The target is a MarR family winged helix-turn-helix transcriptional regulator from unclassified Devosia, and the sequence shown may be one domain of it.

Target sequence: MKRAPEPLAEDLKPLSMADIAPRSFLVVAVAKQFRRAFEMHAKRHDLTLPQWRVLAQLAASGGLTQATLSSLVETDPMTVSGVLDRLETRGLVVRTADANDSRAKIASAAPSALKLIEELKVLAVSVSEDAFAGVSESERTLLVSALTKVSQNLSGHLARREDQ

Starting binder, a minibinder of 68 residues: SREETYQGLKNYPELSPEERAQNLLKGIKIAEKDDPEFAEQARIVAQFGDAKQLAALAEKLVAWFDSQ

Backbone model:
């Protein structure tokens, strides 16, 4: 049984529970805590997290086809279609014909959604600020680098399994 | 095409929303082949960034193309 090489020097001082709880469990737990925090705020506005995500993307990008929206949010077209249906029913999204292709629809945030979108943006910033309180800039930089590599490794792992 | 994507990214502010998004997605896909770490970070920005962050992403993609 072999272990990874000793950690980098910048980690010499902090005590860690990593040898008791595998790093993947900690990542999963933190991700669930973020999701719960965002869901709690979304619920105050009668939104699901997917509905919030789609509204935020439309606010950032402007009007998009469903296919492009699905690619940006990395969510299957059926799920995005259902989210857009519910948002449109609530008057938060409008769909119009694409000027360049009348068979395609452009989804846009409705004017009535703009205040809600801004409120949700402030809430998202607040969650992030609270979560990272006491995390130094150097720790944040290392975290981004490490999690980017982990994400890339997992993407490769998943791609190989899907080919099975 | 690769050249069309590069020119679109250079002209990003003048594009429609759909054209902007398509050029970001295509630029990221092109970068993925040669620089997967850069492309993964770009993909995160495309997925979660606001309008200013998306415009900054387009500039970073142009810089990446220029470095090739």
């Amino acid at each position: 049984m072999k272990r990874a090489p000793e950690p980098l020097a910048e980690d010499l001082k902090p005590l860690s529970m990593a040898d008791i709880a595998p790093r993947s469990f900690l990542v999963v737990a933190v991700a669930k805590q973020f999701r719960r925090a965002f869901e709690m705020h979304a619920k105050r506005h009668d939104l699901t997290l997917p509905q919030w995500r789609v509204l935020a993307q439309l606010a950032a990008s402007g009007g998009l086809t469903q296919a492009t929206l699905s690619s940006l949010v990395e969510t299957d077209p059926m799920t995005v279609s259902g989210v857009l249906d519910r948002l449109e029913t609530r008057g938060l999204v409008v769909r119009t014909a694409d000027a360049n292709d009348s068979r395609a629809k452009i989804a846009s945030a409705a004017p009535s959604a703009l205040k809600l979108i801004e409120e949700l943006k402030v809430l998202a910033v607040s969650v992030s600020e609270d979560a990272f309180a006491g995390v130094s800039e150097s720790e944040r930089t290392l975290l981004v680098s490490a999690l980017t590599k982990v994400s890339q490794n997992l993407s490769g792992h998943l791609a190989r399994r899907e080919d099975q | 095409s690769r050249e069309e994507t590069y020119q679109g990214l250079k002209n990003y502010p003048e594009l429609s929303p759909e054209e902007r998004a398509q050029n970001l997605l295509k630029g990221i896909k092109i970068a993925e082949k040669d620089d997967p770490e850069f492309a993964e970070q770009a993909r995160i920005v495309a997925q979660f960034g606001d309008a200013k962050q998306l415009a900054a992403l387009a500039e970073k993609l142009v810089a990446w193309f220029d470095s090739q």

Every structure and every binding outcome described here is computed by a structure prediction model that scores the interface; none is measured.

Trial 1 makes four edits to the starting design: L25H, E40L, Q47L and F48L. With them installed, the binder is predicted to prove far inferior, so the starting design remains the current lead. On the binder's helix 2, L25 rests against the target's S71 and L72, and H25 still does. The losses are on helix 3. E40 hydrogen-bonds to S151 and covers T148, while L40 only grazes T148. Q47 gives up V73 and E74, and F48 gives up R53. Leucine's side chain cannot hydrogen-bond, which probably hurts at position 40, but the four edits cannot be separated.

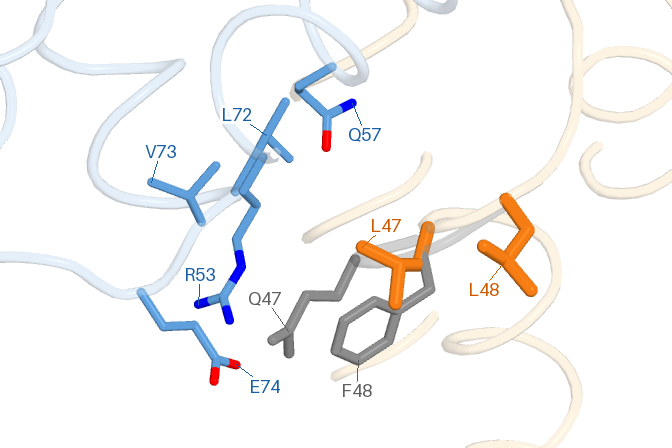
Close-up of Q47L and F48L, with the old side chains gray, the new ones orange and the target's R53, Q57, L72, V73 and E74 blue. The close-ups each come from a single predicted structure, whose polar contacts are dashed; the discussion ignores those that don't recur across predictions.

Trial 2 combines E18K, E40R, A51M and L54Q. Judged against the current lead, this variant's predicted hold on the target is much looser, and the lead stands. In the lead, E18 on helix 2 hydrogen-bonds to T65 and T68 and to the backbone of T65. E40 bonds to S151, and on helix 4 L54 covers A60 while A51 just brushes it. The model finds no arrangement of the variant it trusts, so no new contacts can be read. Swapping acids for bases at 18 and 40 plausibly costs those hydrogen bonds, though the helix 4 edits may contribute.

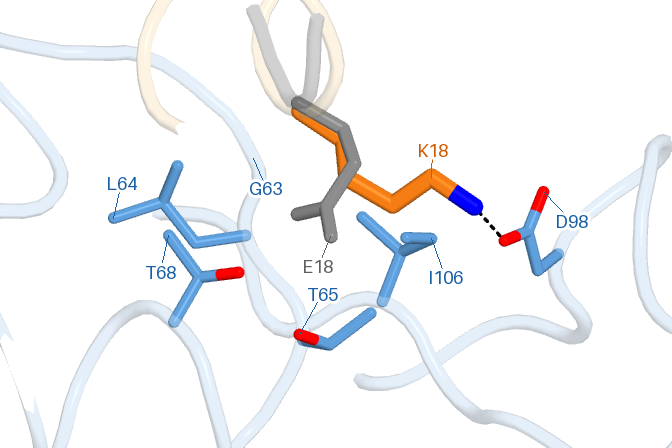
Close-up of E18K, with the target's G63, L64, T65, T68, D98 and I106.

Trial 3 pairs P17L with E40K. The binding outcome, with the current lead as the point of comparison, is predicted to be a large loss, and neither edit is kept. P17, at the start of the contact surface on helix 2, sits against the target's G62. E40 lies over T148 and S151 and bonds to the latter. The variant's pose is too uncertain to show what L17 and K40 do instead. Lysine reverses the charge at position 40, a likely handicap where an acid had been bonding, but P17L could be equally to blame.

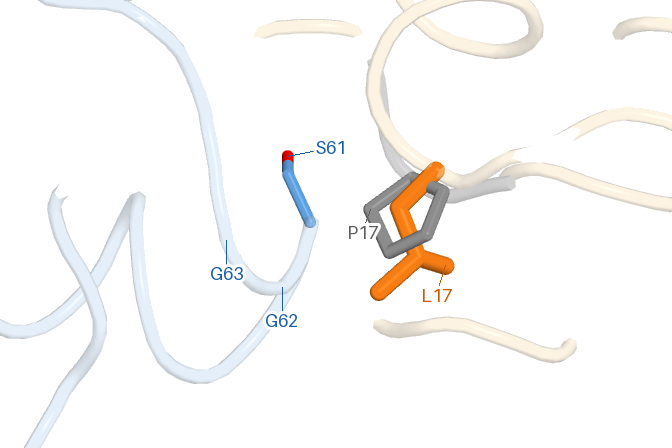
Close-up of P17L, with the target's S61, G62 and G63.

Trial 4 brings in L25H and F48D. With both installed, the binder is expected to prove far inferior, and the lead does not change. Both original residues are nonpolar: L25 nestles against S71 and L72, and F48 lies on R53. Their replacements are polar, and no reliable docked structure emerges for them. Aspartate's charge could in principle suit R53, but it lacks phenylalanine's broad aromatic surface. The likeliest reading is that the pair strips away too much nonpolar contact, with the shares unknown.

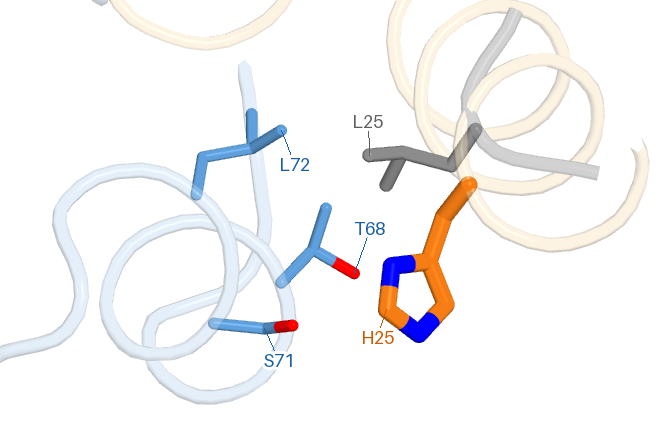
Close-up of L25H, with the target's T68, S71 and L72.

Trial 5 tests a single edit, L25F. Judged against the current lead, the variant's computed grip on the target is far looser, and L25 stays. Because nothing else changes, this result belongs to position 25 alone. Leucine there fits against S71 and L72. Phenylalanine is also nonpolar, so polarity is not the problem; its greater bulk probably is. The model offers no dependable pose that would show where the ring goes.

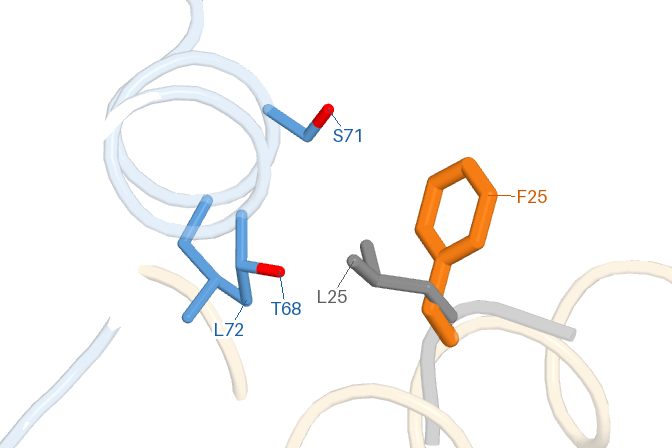
Close-up of L25F, with the target's T68, S71 and L72.

Trial 6 joins E18T to F48W. The binding outcome against the current lead is predicted to be a loss, plain rather than large, and the lead is retained. This time the contacts can be read. T18 keeps the hydrogen bond to the backbone of T65 but loses those to the side chains of T65 and T68, along with its cover over both residues. W48 still lies against R53, as F48 did, and the neighboring Q47 gains a hydrogen bond to E74. Threonine is shorter than glutamate and carries no charge, which probably explains the thinner contact at 18. Whether the tryptophan also does harm is not isolated.

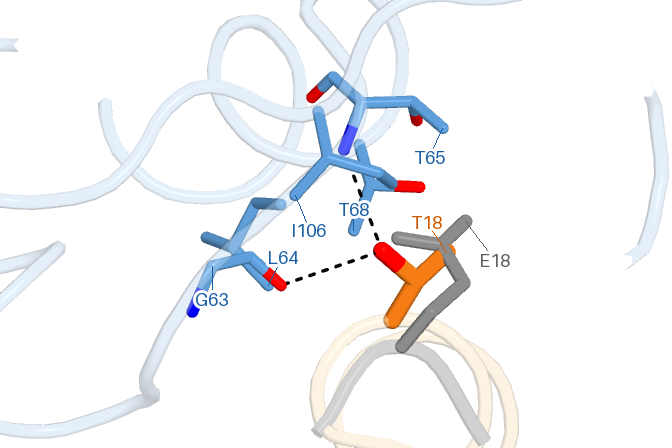
Close-up of E18T, with the target's G63, L64, T65, T68 and I106.

Trial 7 applies E18S, E40K, A46G and A51P. With these in place, the binder is predicted to prove far inferior, and none is carried forward. E18 and E40 are the lead's two hydrogen-bonding acids, reaching T65 and T68 in one case and S151 in the other. A46, on helix 3, only skims Q57 and L72, and A51 skims A60. The variant yields no trustworthy pose. Glycine and proline are both poor residues for the middle of a helix, so the binder's own fold may suffer as well as its contacts.

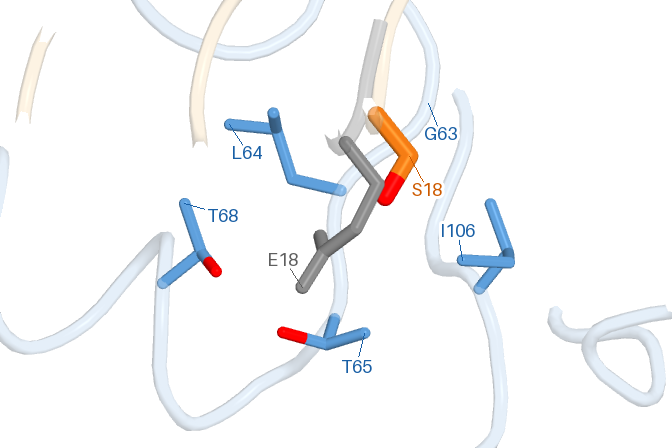
Close-up of E18S, with the target's G63, L64, T65, T68 and I106.

Trial 8 makes one edit, E14K, on helix 1. Judged against the current lead, the variant's modelled hold on the target is firmer, so E14K is carried forward and the new design becomes the lead. Neither E14 nor K14 has a lasting contact with the target. The edit turns a negative charge into a positive one, but the contacts do not explain why that helps.

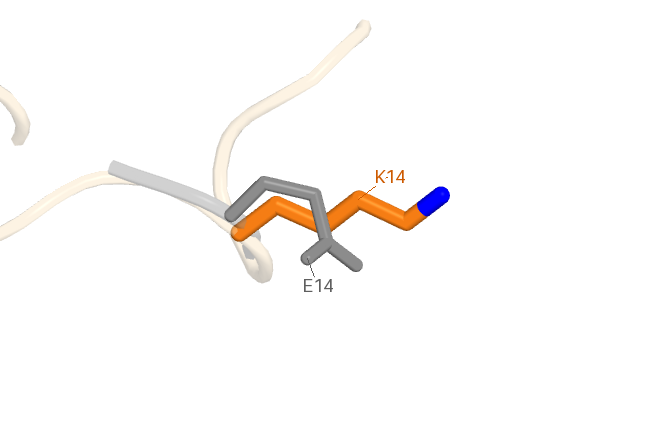
Close-up of E14K, with no target residue close enough to be drawn.

Trial 9 adds E18R, A46V, F48Y and L54M to that lead. The binding outcome relative to it is predicted to be a large loss, and the lead holds. Four contact positions change at once: E18 at T65 and T68, A46 beside Q57 and L72, F48 on R53, and L54 on A60. The resulting pose is not credible enough to interpret. Arginine reverses the charge at 18, the most drastic chemical change of the four, and is a reasonable suspect but not a proven one.

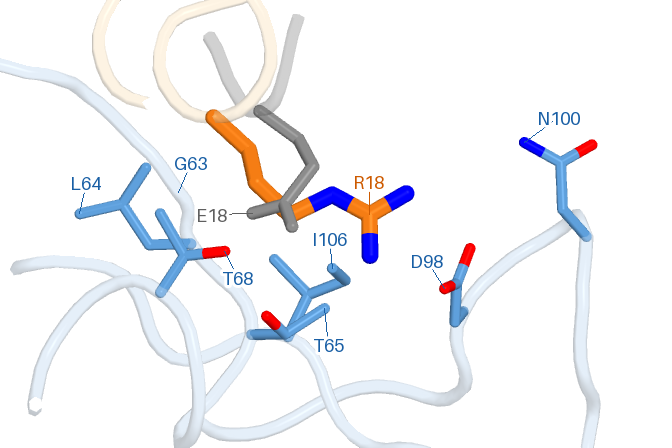
Close-up of E18R, laid onto the earlier design's pose, with the target's G63, L64, T65, T68, D98, N100 and I106.

Trial 10 tries E18R again, now with E37K, A46E and A51F. With this set installed, the binder is expected to prove far inferior, and the lead is unchanged. E37, on helix 3, sits over T148 and Q152, while A51 sits against A60. No firm pose is available for the variant. Two acids become bases and two small alanines become larger residues, so both lost hydrogen bonds and crowding are plausible causes.

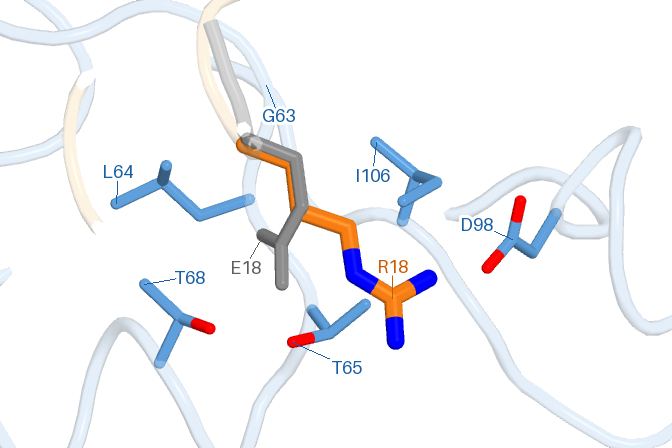
Close-up of E18R, laid onto the earlier design's pose, with the target's G63, L64, T65, T68, D98 and I106.

Trial 11 makes the single edit D34Y, near the end of helix 2. Judged against the current lead, the variant's predicted hold is neither firmer nor looser, and the edit is not adopted. Neither D34 nor Y34 has a steady contact with the target, which fits the flat result even though an acid has become a large aromatic.

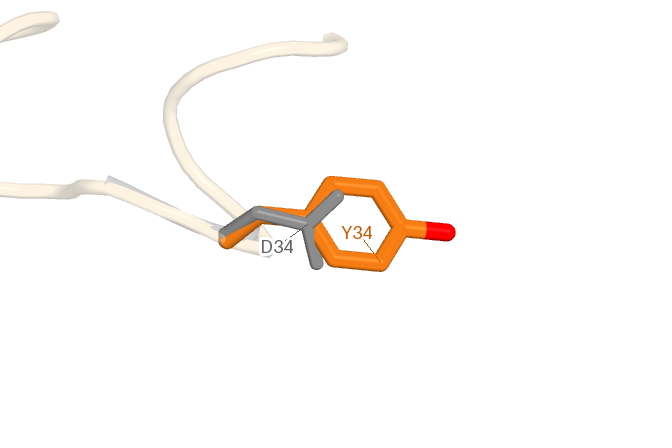
Close-up of D34Y, with no target residue close enough to be drawn.

Trial 12 combines E18D, D34Y, F38L and A39G. The binding outcome against the current lead is predicted to be a gain, and all four edits are carried into a new lead. D18 keeps every hydrogen bond E18 made to T65 and T68, and also touches L64. Positions 34, 38 and 39 stay clear of the target. Elsewhere, the backbone of A46 gains a hydrogen bond to Q57, while R43 on helix 3 loses its contact with E74. Aspartate preserves the negative charge at 18, which probably explains why those bonds survive. The source of the gain is not isolated.

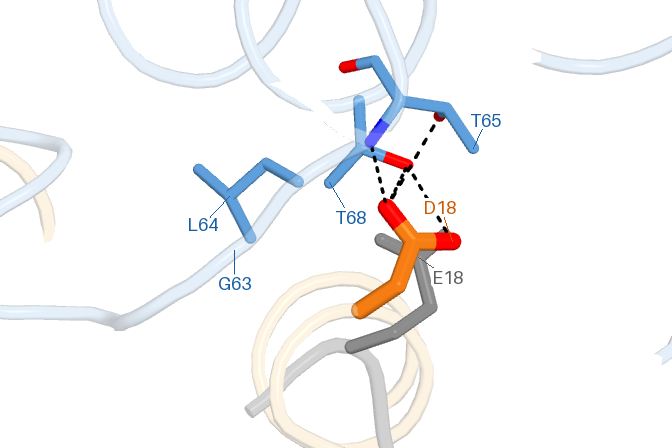
Close-up of E18D, with the target's G63, L64, T65 and T68.

Trial 13 tests Q7E alone, on helix 1. With it installed, the binder is predicted to prove equivalent, and Q7 is kept. The residue has no lasting contact with the target in either form, so the added negative charge appears to have nothing nearby to act on.

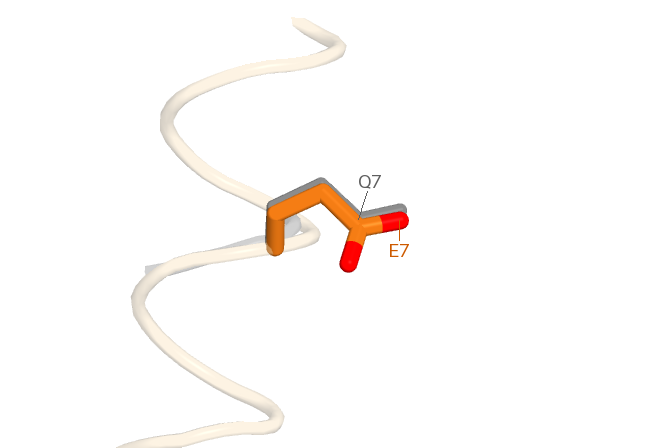
Close-up of Q7E, with no target residue close enough to be drawn.

Trial 14 pairs L25Q with E40R. Judged against the current lead, the variant's computed hold on the target is much looser, and the lead stays. Q25 still rests on L72 and now hydrogen-bonds to S71. R40 still covers T148 but loses the bond to S151. A new hydrogen bond at 25 thus does not rescue the pair. Glutamine is more polar than leucine, and arginine reverses the charge at 40; either change, or both, may be at fault.

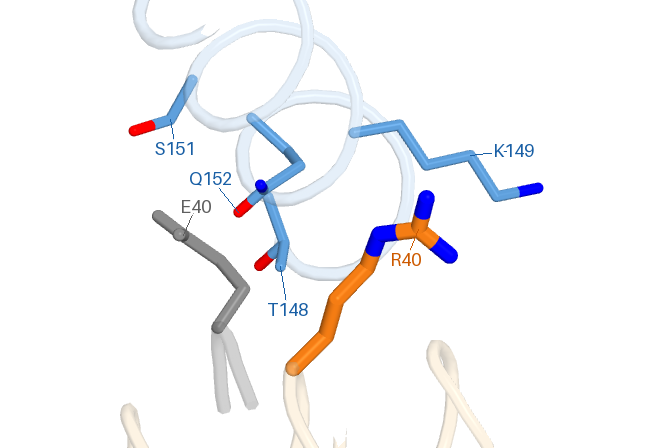
Close-up of E40R, with the target's T148, K149, S151 and Q152.

Trial 15 makes two charge reversals, E32K on helix 2 and K52E on helix 4. The binding outcome against the current lead is predicted to be a gain, and both edits go into a new lead. Neither position touches the target before or after. The one recorded change is that R43 again rests against E74. The two reversals cancel in net charge, so total charge is not the explanation, and the contacts do not show which edit matters.

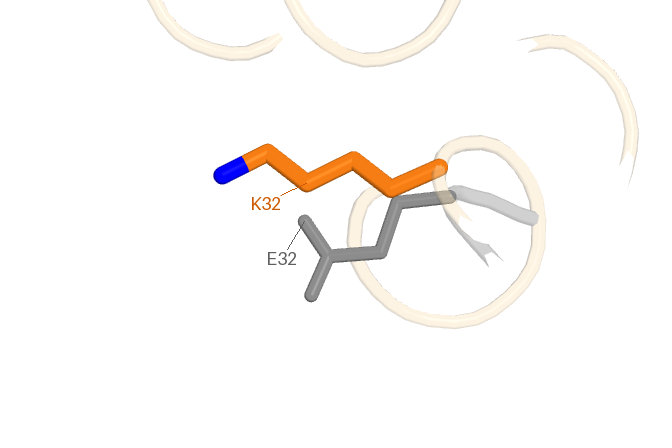
Close-up of E32K, with no target residue close enough to be drawn.

Trial 16 introduces P17K, E37K, R43F and A51I. With all four installed, the binder is predicted to prove far inferior, and the lead is kept. K17 holds G62 but loses G63. F43 still lies on E74 but cannot form the salt bridge R43 made there. K37 keeps only Q152, and I51 grazes A60 as A51 did. Around them, L25 loses S71, E40 loses T148 and the A46 backbone loses its bond to Q57, though Q22 gains contact with T68. The missing positive charge opposite E74 is one likely cost among several.

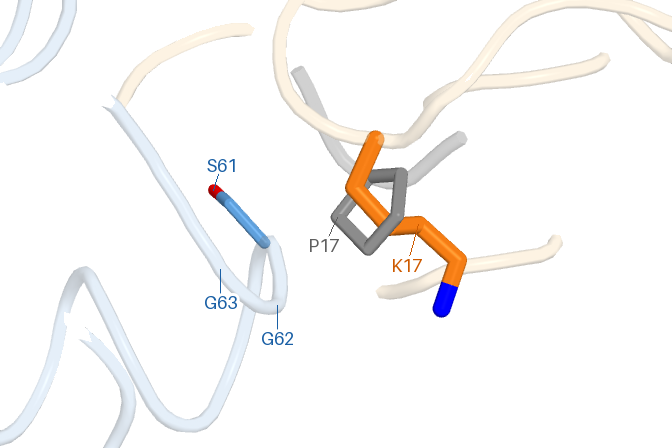
Close-up of P17K, with the target's S61, G62 and G63.

Trial 17 combines P17A, E40D, A51L and L54I. Judged against the current lead, the variant's modelled hold on the target is looser, though not drastically so, and the lead remains. A17 keeps G62 but not G63. D40 has no hydrogen bond to S151 and merely grazes T148, S151 and Q152. L51 and I54 meet A60 much as before. Q47 loses E74, while Q22 gains T68 and R43 gains a bond to the backbone of S71. Aspartate has glutamate's charge but a shorter side chain, so reach may be what fails at 40.

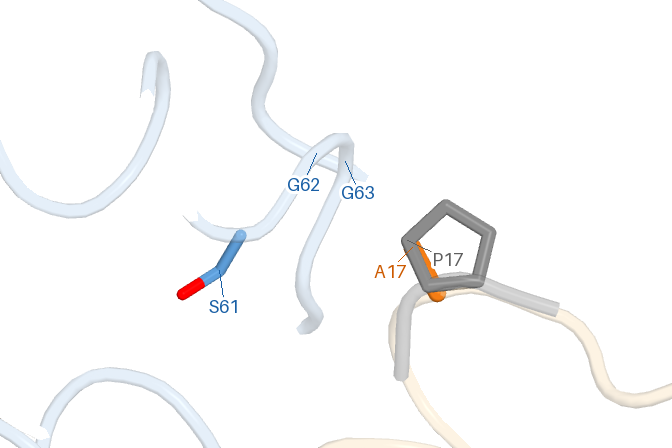
Close-up of P17A, with the target's S61, G62 and G63.

Trial 18 makes the single edit D18E, restoring the starting residue at that position. The binding outcome against the current lead is predicted to be a wash, and D18 is kept. E18 makes the same hydrogen bonds to T65 and T68 but gives up L64. Q22 gains a hydrogen bond to T68, and P17 loses G63. The two acids share a charge and appear interchangeable here.

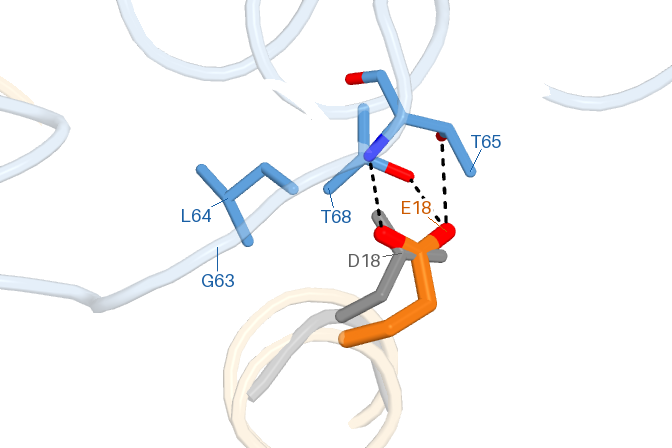
Close-up of D18E, with the target's G63, L64, T65 and T68.

Trial 19 applies P36L, E40A, R43Y and D50N. With them installed, the binder is expected to prove far inferior, and the lead is not replaced. L36 still covers Q152 but loses the backbone hydrogen bond P36 made to it. A40 loses the bond to S151. Y43 exchanges the salt bridge with E74 for a hydrogen bond, and N50, in the loop before helix 4, loses the salt bridge D50 made with K121. L25 also loses S71. Removing charged partners from E74 and K121 probably weakens the interface, but the individual costs are not separated.

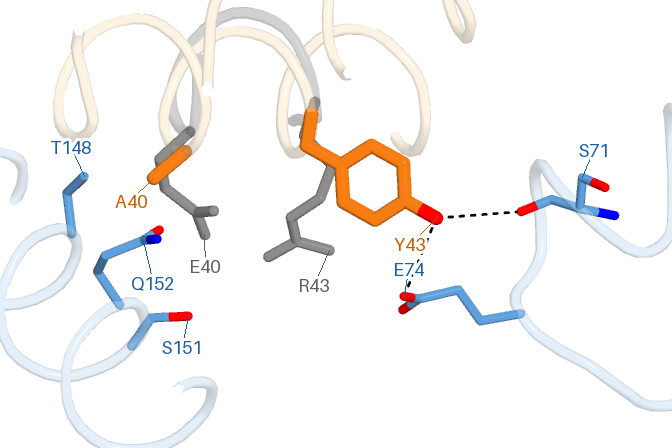
Close-up of R43Y and E40A, with the target's S71, E74, T148, S151 and Q152.

The best design overall is the lead set in trial 15. It differs from the start by E14K, E18D, E32K, D34Y, F38L, A39G and K52E, and is predicted to bind far better than the starting design.

Final binder: SREETYQGLKNYPKLSPDERAQNLLKGIKIAKKYDPELGEQARIVAQFGDAEQLAALAEKLVAWFDSQ

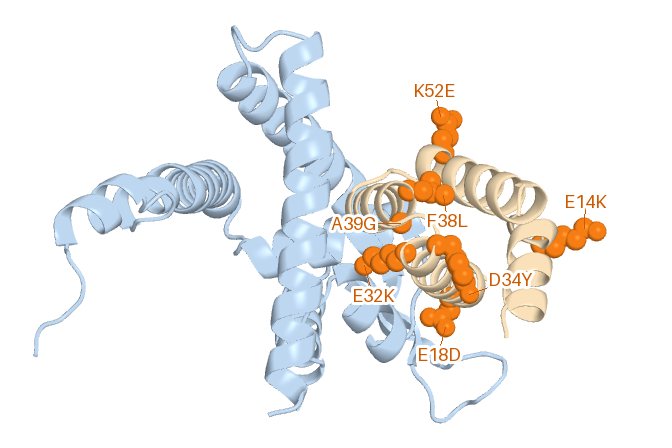
The whole final complex, with the target pale blue, the binder pale orange and the side chains that differ from the start shown as orange spheres.

The predictions favor a binder that meets this target with helices 2 and 3, supported by the loop after them and by helix 4. Position 18 wants an acid to hydrogen-bond with the target's T65 and T68. Aspartate and glutamate serve about equally, while every variant with lysine, arginine, serine or threonine there fares worse, always alongside other edits. Position 25 wants leucine against S71 and L72. Phenylalanine alone is heavily penalized, and histidine and glutamine appear only in losing combinations.

On helix 3, glutamate at 40 suits S151 and T148. Leucine, lysine, arginine, alanine and even aspartate all sit in losing sets, though none is tested alone. The same doubt covers the advice to keep proline at 17 beside G62 and G63, phenylalanine at 48 on R53, arginine at 43 opposite E74, aspartate at 50 opposite K121, and leucine at 54 on A60. Small alanines at 46 and 51 are also the safer choice, since no replacement tried there accompanies a gain.

Away from the interface, the predictions leave more freedom. Q7E and D34Y change little on their own, and E14K helps without touching the target. E32K and K52E help as a pair. Such positions are worth exploring, but their contacts give no reason for the gains. What the predictions most clearly advise against is reversing the charge at 18 or enlarging the side chain at 25.